# Fitting a nanobody to an archaeal RelE/ParE toxin

The target, an archaeal type II toxin-antitoxin system RelE/ParE family toxin: MIYTLIFRENWDRYFSKMDRMTQERIWKKIMQLKNEGSYRGLRYGVNLCVVEVGQHRICFSVDEKQKTKKIYFIGDHKEYEKWYMSF

The starting nanobody: QVQLVESGGGLVQAGGSLRLSCAASGSDVSKYISGWYRQAPGKQRELVAAILRTGVTHYADSVKGRFTISRDNAKNTVYLQMNSLKPGDTAVYYCNLNVSTRFSDRLYWGQGTQVTVSS

Here is the predicted structure of the unmutated complex.
Amino acid sequence: MIYTLIFRENWDRYFSKMDRMTQERIWKKIMQLKNEGSYRGLRYGVNLCVVEVGQHRICFSVDEKQKTKKIYFIGDHKEYEKWYMSF
Amino acid sequence: QVQLVESGGGLVQAGGSLRLSCAASGSDVSKYISGWYRQAPGKQRELVAAILRTGVTHYADSVKGRFTISRDNAKNTVYLQMNSLKPGDTAVYYCNLNVSTRFSDRLYWGQGTQVTVSS
């Protein structure tokens, strides 16, 4: 099963500042999301999933009807907590 | 009403080059992540190249070093320069623009352009 990836505005706020090698590593993980998978949820009542690449987290939603995954956020632990608390 | 029109596909001998163009109308390409996807018969569609709004580029391992994605904001066009083509690059190539906002998801595809690489 293949999903189309969609990117939320400002998804790359922190990603764009990472060094090239880190960006490439994370990008490979993002591309794997086009495949079907099982993911940890962000928290109860929020329809977002999270996957980790080293010290970084990728937060996204899954729309099974449209077969899309929407990338909301990528960042390290500190950036993730700041983003997470803005909910 | 955003429209994407791909051009530049065709038949080429192995080792040859092609340049694909994706002319957009109805919105500025600079607002989007732009990408080129390809789909060969009986295979799943795969992303071959992406260019982020920042200009940073990413490529599938199978095309790295041979393909170059670029964007000309003044012409509102995204390009894929394909060098050192191989028979395995044979596919329909699709241009894609996408961005999601809090108000809407915007996802656009072109109709595709055929690339055939003969040995």

The site combines a target strand around I6 and F7, the loop after it, and a helical face bearing W11, F15 and W27. The binder's CDR3 follows the strand, CDR2 covers the helices, and I33 in CDR1 sits between them. Numbering is sequential along each chain, not by an antibody scheme.

Every structure and binding outcome here is computed, not measured. Each step mutates the parent, the best binder so far.

## The CDR2 and CDR3 loops

Q: Binder R102, in CDR3, only grazes target R8. Is R102S predicted to bind more strongly or more weakly?

A: Neither; it is comparable, and the parent stays. Serine also grazes R8, so arginine seems to add little in this design.

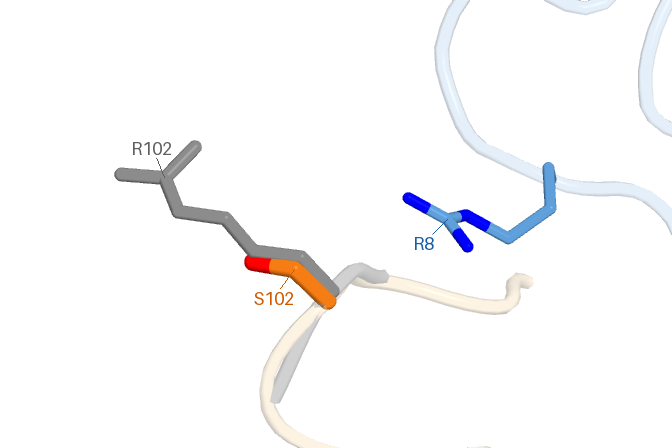
R102S beside target R8, with the old side chain gray, the new one orange and target residues blue. Each close-up shows one of several predicted models, with close polar atoms joined by dashes; the text goes by what most predictions agree on, which may be fewer bonds.

Q: Binder L52, in CDR2, rests against target W11, F15 and W27, while V99 in CDR3 brushes target I6, F7 and E9. Is the predicted effect of L52V+V99I on affinity positive, negative or null?

A: Negative. V52 reaches only W11, I99 stays marginal, and binder H58 loses target Q23. Valine may be too short for the aromatic patch, though either mutation could be responsible.

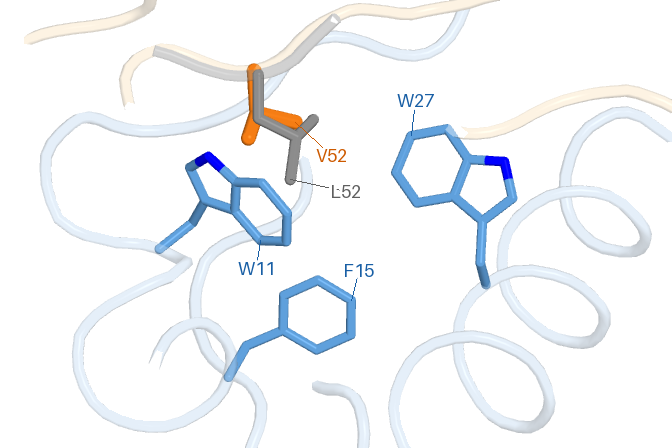
L52V with target W11, F15 and W27.

Q: Binder T101, in CDR3, leans on target E9. For predicted binding, is T101D an upgrade or a downgrade?

A: A downgrade, with no reliable placement on the target. Aspartate may be repelled by the like charge of E9.

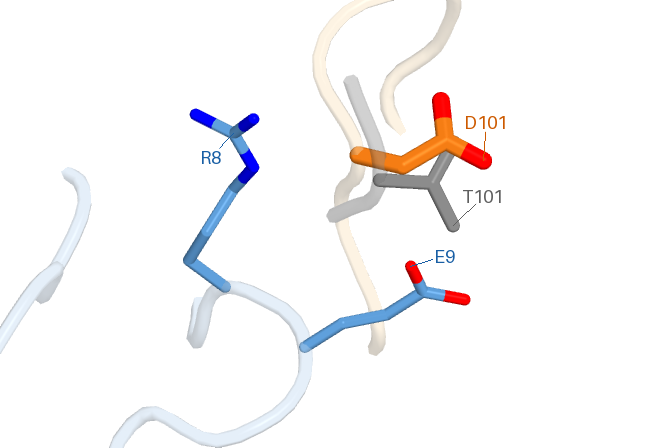
T101D with target R8 and E9.

Q: Binder T54, in CDR2, skims target D12 and S16. Does T54S improve modelled recognition?

A: No; it is about the same, and the parent stays. Serine makes no lasting contact, suggesting that threonine's methyl group matters little.

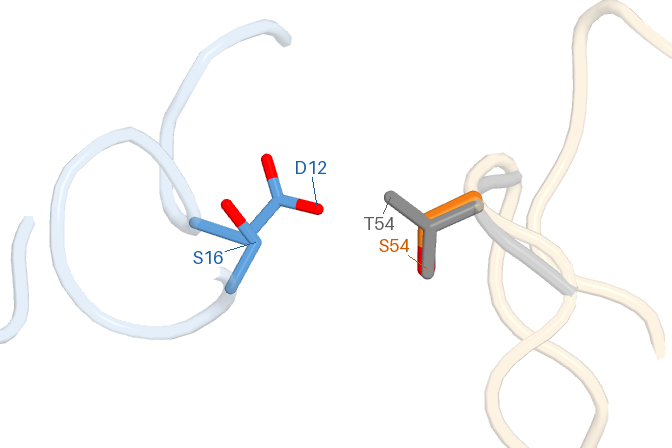
T54S with target D12 and S16.

Q: Back at binder R102, with its light touch on target R8: if I introduce R102W, does predicted binding go down?

A: Yes, sharply, and the complex becomes uncertain. A bulky, rigid ring may disturb the loop, even from a position that makes so little contact.

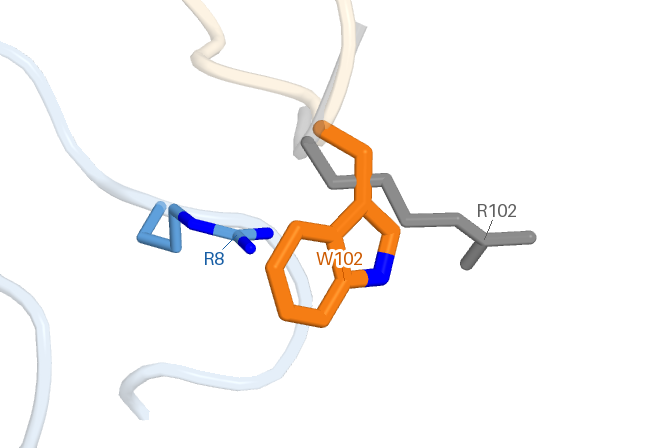
R102W beside target R8.

## Along the target's strand

Q: Binder N98, in CDR3, hydrogen-bonds to the backbone of target F7. Before I order N98Q, is it expected to hurt binding?

A: No, it helps, and becomes the parent. Glutamine's extra carbon probably gives its amide the reach to bond with the backbone of both L5 and F7. Binder D105 and L107 settle against target I6, and binder Q44 bonds to target M1. In exchange, binder L52 loses target F15, and S100 loses its hydrogen bonds to target F7 and K70.

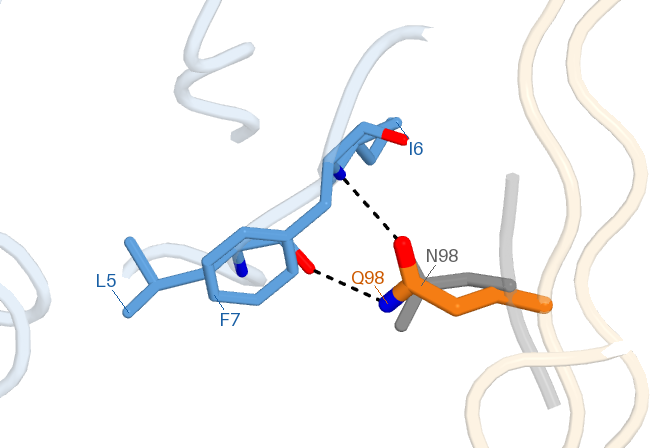
N98Q with target L5, I6 and F7.

Q: Binder T101 still lies against target E9. Would you call T101S a stronger or weaker predicted binder?

A: Weaker. S101 makes a backbone hydrogen bond to target R8, but binder S100 loses its backbone pairing with E9, and other contacts reshuffle. Since aspartate also fares worse, threonine's branched shape may help hold this loop.

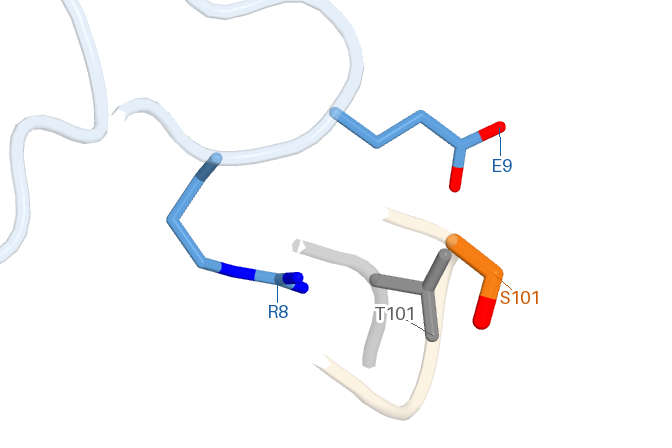
T101S with target R8 and E9.

Q: Binder L52 touches target W11, and S100 in CDR3 pairs backbones with target E9. Is the computed effect of L52I+S100K on affinity positive, negative or null?

A: Strongly negative, with no dependable binding geometry. Lysine could crowd the strand near the positive target residues R8 and K70, or isoleucine could fit the aromatic patch poorly. The pair cannot separate these possibilities.

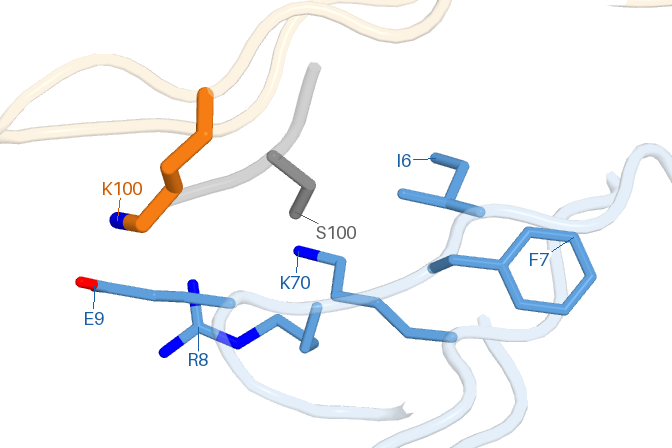
S100K with target I6, F7, R8, E9 and K70.

## The helical face and the CDR3 flank

Q: Binder V56, in CDR2, just reaches target R20 and Q23. Is V56I a predicted upgrade or downgrade for binding?

A: A downgrade. Isoleucine presses against Q23 and CDR2 gains other contacts, but binder S100 and T101 lose their hold on target E9. Extra bulk here may tilt CDR3 out of place.

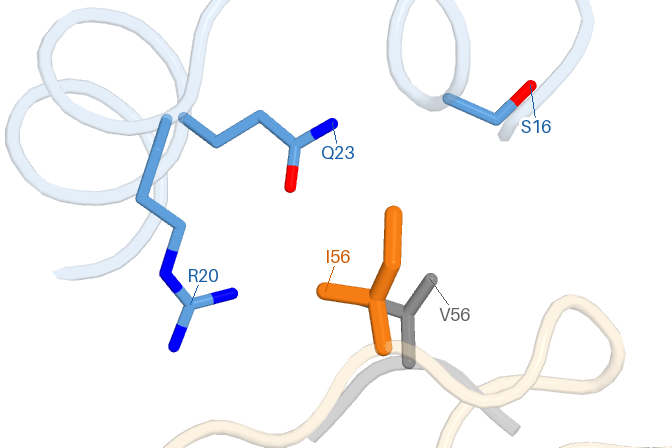
V56I with target S16, R20 and Q23.

Q: In this parent, binder R102 brushes both target R8 and E9. Does R102S now improve predicted recognition?

A: No, it worsens. Serine keeps only the faint R8 contact. Arginine may now benefit from the nearby negative E9, which would explain why a mutation that was neutral before N98Q carries a cost after it.

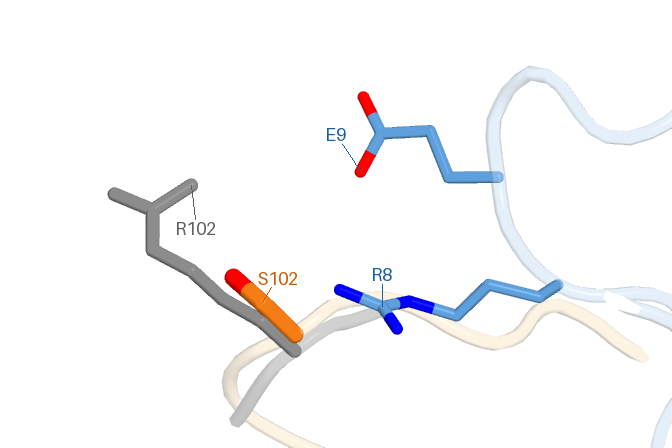
R102S with target R8 and E9.

Q: Binder V56 remains at the fringe of target R20 and Q23. With V56Y, does modelled binding go down?

A: Yes, steeply. Tyrosine lies against both residues, but the binder's framework pulls away: Q44 loses target M1 and I2, and L47 loses target M31. As with isoleucine, a larger side chain seems to buy local contact at the expense of the rest of the interface.

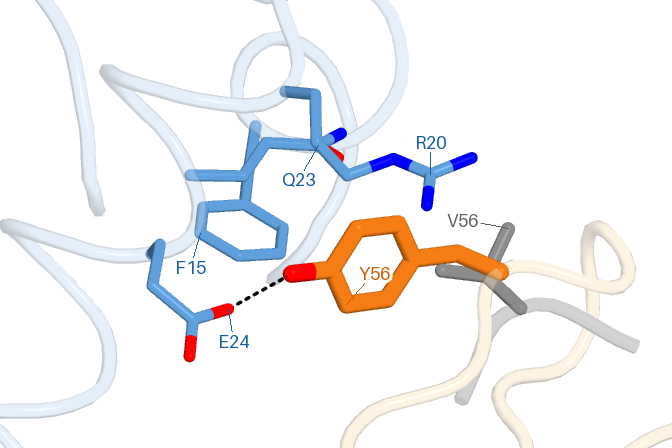
V56Y with target F15, R20, Q23 and E24.

Q: In CDR3, binder S100 pairs backbones with target E9, and L107 covers target I6. Before S100R+L107Q goes on the order sheet, is it predicted to hurt binding?

A: Yes, badly, and the model cannot settle on a complex. Position 100 again gets a long, positive side chain, while I6 loses a hydrophobic partner. Either could do the damage.

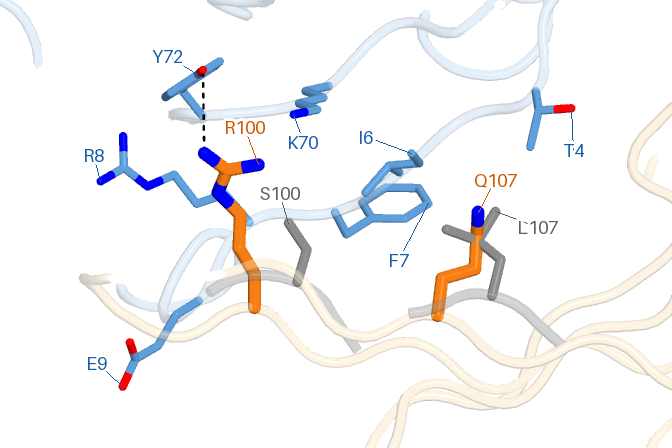
S100R+L107Q with target T4, I6, F7, R8, E9, K70 and Y72.

## CDR2 across the helices

Q: Binder T57, in CDR2, hydrogen-bonds through its backbone to target R20, while V99 has no consistent contact. Should T57A+V99D bind more strongly or more weakly in the model?

A: More strongly, and both mutations join the parent. A57 keeps the bond, which needs no particular side chain, and D99 has no regular partner either. The binder shifts: Y37 engages target T4 and the L5 backbone, and I33 trades target F7 for D12, while Q98 and Q44 lose their bonds to target L5 and M1. The shift may underlie the gain, but neither mutation can be credited alone.

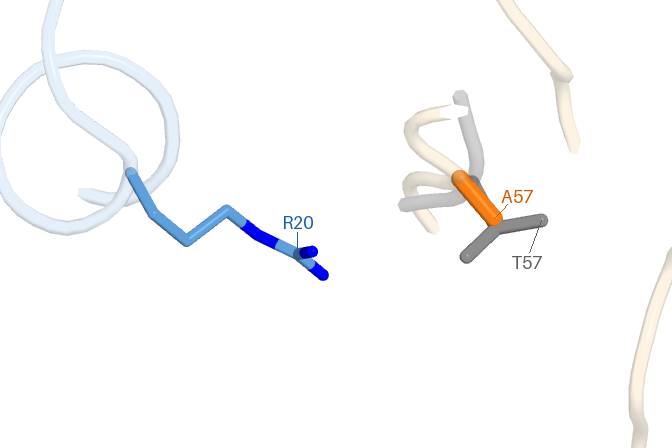
T57A beside target R20.

Q: In CDR2, binder R53 forms a salt bridge with target D12. Binder H58 nestles against target F15, Q23 and W27 and hydrogen-bonds to Q23 and E24. Is the predicted effect of R53D+H58Y on affinity positive, negative or null?

A: Very negative, with no trustworthy docking. Aspartate would face a like charge at D12, and tyrosine may be too large for histidine's niche. Their shares of the loss are unknown.

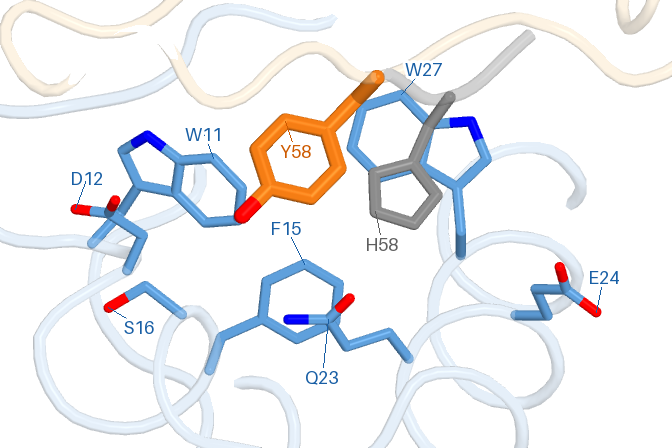
H58Y with target W11, F15, Q23, E24 and W27.

Q: Binder L52 now meets target W11, F15 and S16, and L107 still covers target I6. For expected binding, is L52F+L107K an upgrade or a downgrade?

A: A large downgrade, leaving the binder's position unresolved. Phenylalanine may overfill the space at 52, lysine may suit the nonpolar I6 poorly, or both.

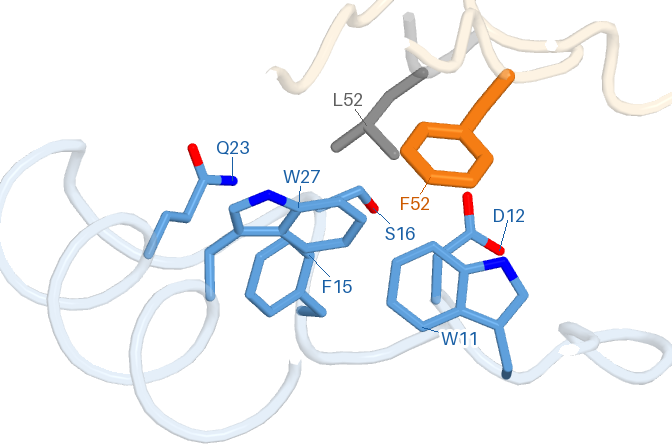
L52F with target W11, F15, S16 and W27.

## The aromatic patch

Q: Binder I33, in CDR1, contacts target W11 and D12. Does I33M improve computed recognition?

A: Yes, and it becomes the parent. Methionine keeps W11 and exchanges D12 for F7. Its longer, flexible, sulfur-bearing side chain probably fits between these aromatic rings better than branched isoleucine.

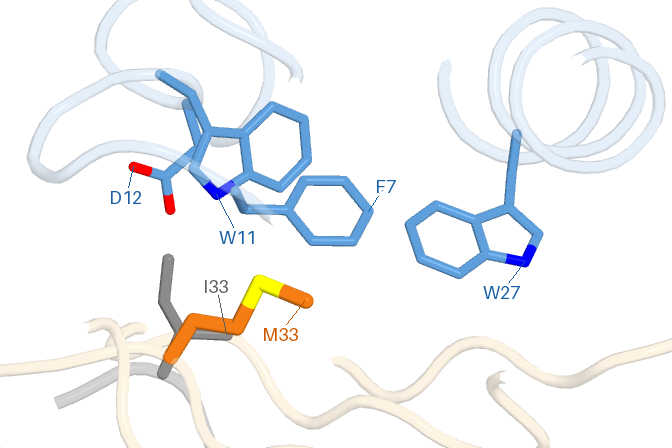
I33M with target F7, W11, D12 and W27.

Q: Binder L52 sits against target W11, F15 and S16. If I introduce L52H, does predicted binding drop?

A: Yes, heavily, and no convincing complex emerges. This mutation isolates position 52, and suggests that a polar ring cannot replace leucine's nonpolar shape.

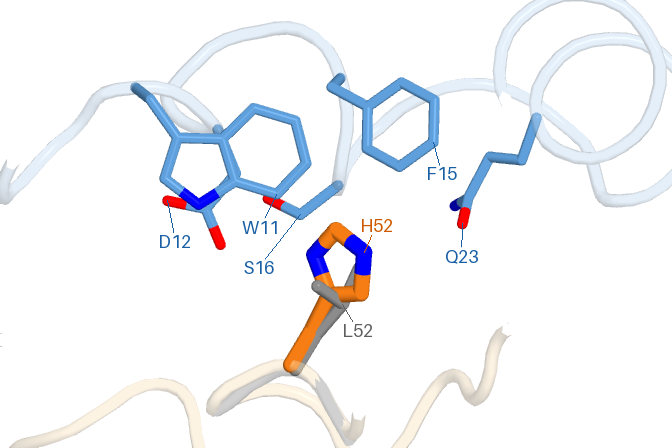
L52H laid onto the parent's pose, with target W11, D12, F15, S16 and Q23.

Q: Binder M33 touches target F7 and W11, while H58 engages target F15, Q23, E24 and W27. Before I order M33Q+H58G, is it expected to hurt binding?

A: Yes, severely, and the arrangement of the complex is unclear. Glutamine brings a polar amide to the aromatic rings, and glycine removes histidine's side chain altogether. Both are plausible causes.

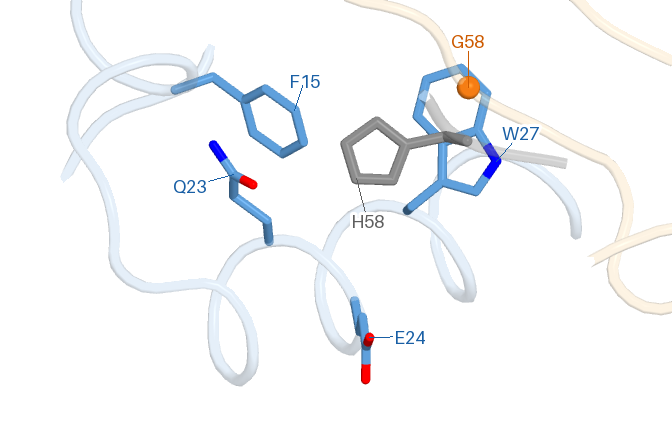
H58G with target F15, Q23, E24 and W27.

## The interface as a whole

The best design carries I33M+T57A+N98Q+V99D. It is predicted to bind far better than the start, with a confidently modelled interface.

Its sequence: QVQLVESGGGLVQAGGSLRLSCAASGSDVSKYMSGWYRQAPGKQRELVAAILRTGVAHYADSVKGRFTISRDNAKNTVYLQMNSLKPGDTAVYYCNLQDSTRFSDRLYWGQGTQVTVSS

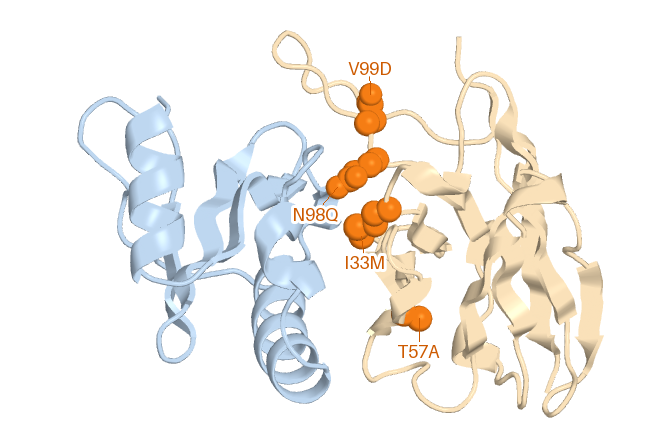
The final complex, target pale blue and binder pale orange, with side chains that differ from the start as orange spheres.

The predictions favor nonpolar side chains of the right shape against the target's aromatic patch: binder M33 on F7 and W11, L52 on W11 and F15, and L47 on F7, W27 and M31. Binder H58 adds both ring contact and hydrogen bonds on the helical face, though it was only changed in pairs. Around this core, binder R53, K64, E46 and D105 form salt bridges with target D12, E24, K34 and K70, respectively.

Along the strand, binder Y37 and Q44 supply hydrogen bonds, and L107 covers target I6. The models prefer glutamine at binder position 98, which ends up against target R8 and E9, along with threonine at 101 and, once Q98 is present, arginine at 102. A57 and D99 are supported only together.

The predictions argue against extra bulk at binder position 56, histidine at 52 and tryptophan at 102. With less certainty, because these mutations came in pairs, they also disfavor other replacements for L52, long positive side chains at 100, polar ones at 33 and 107, and a negative charge at 53.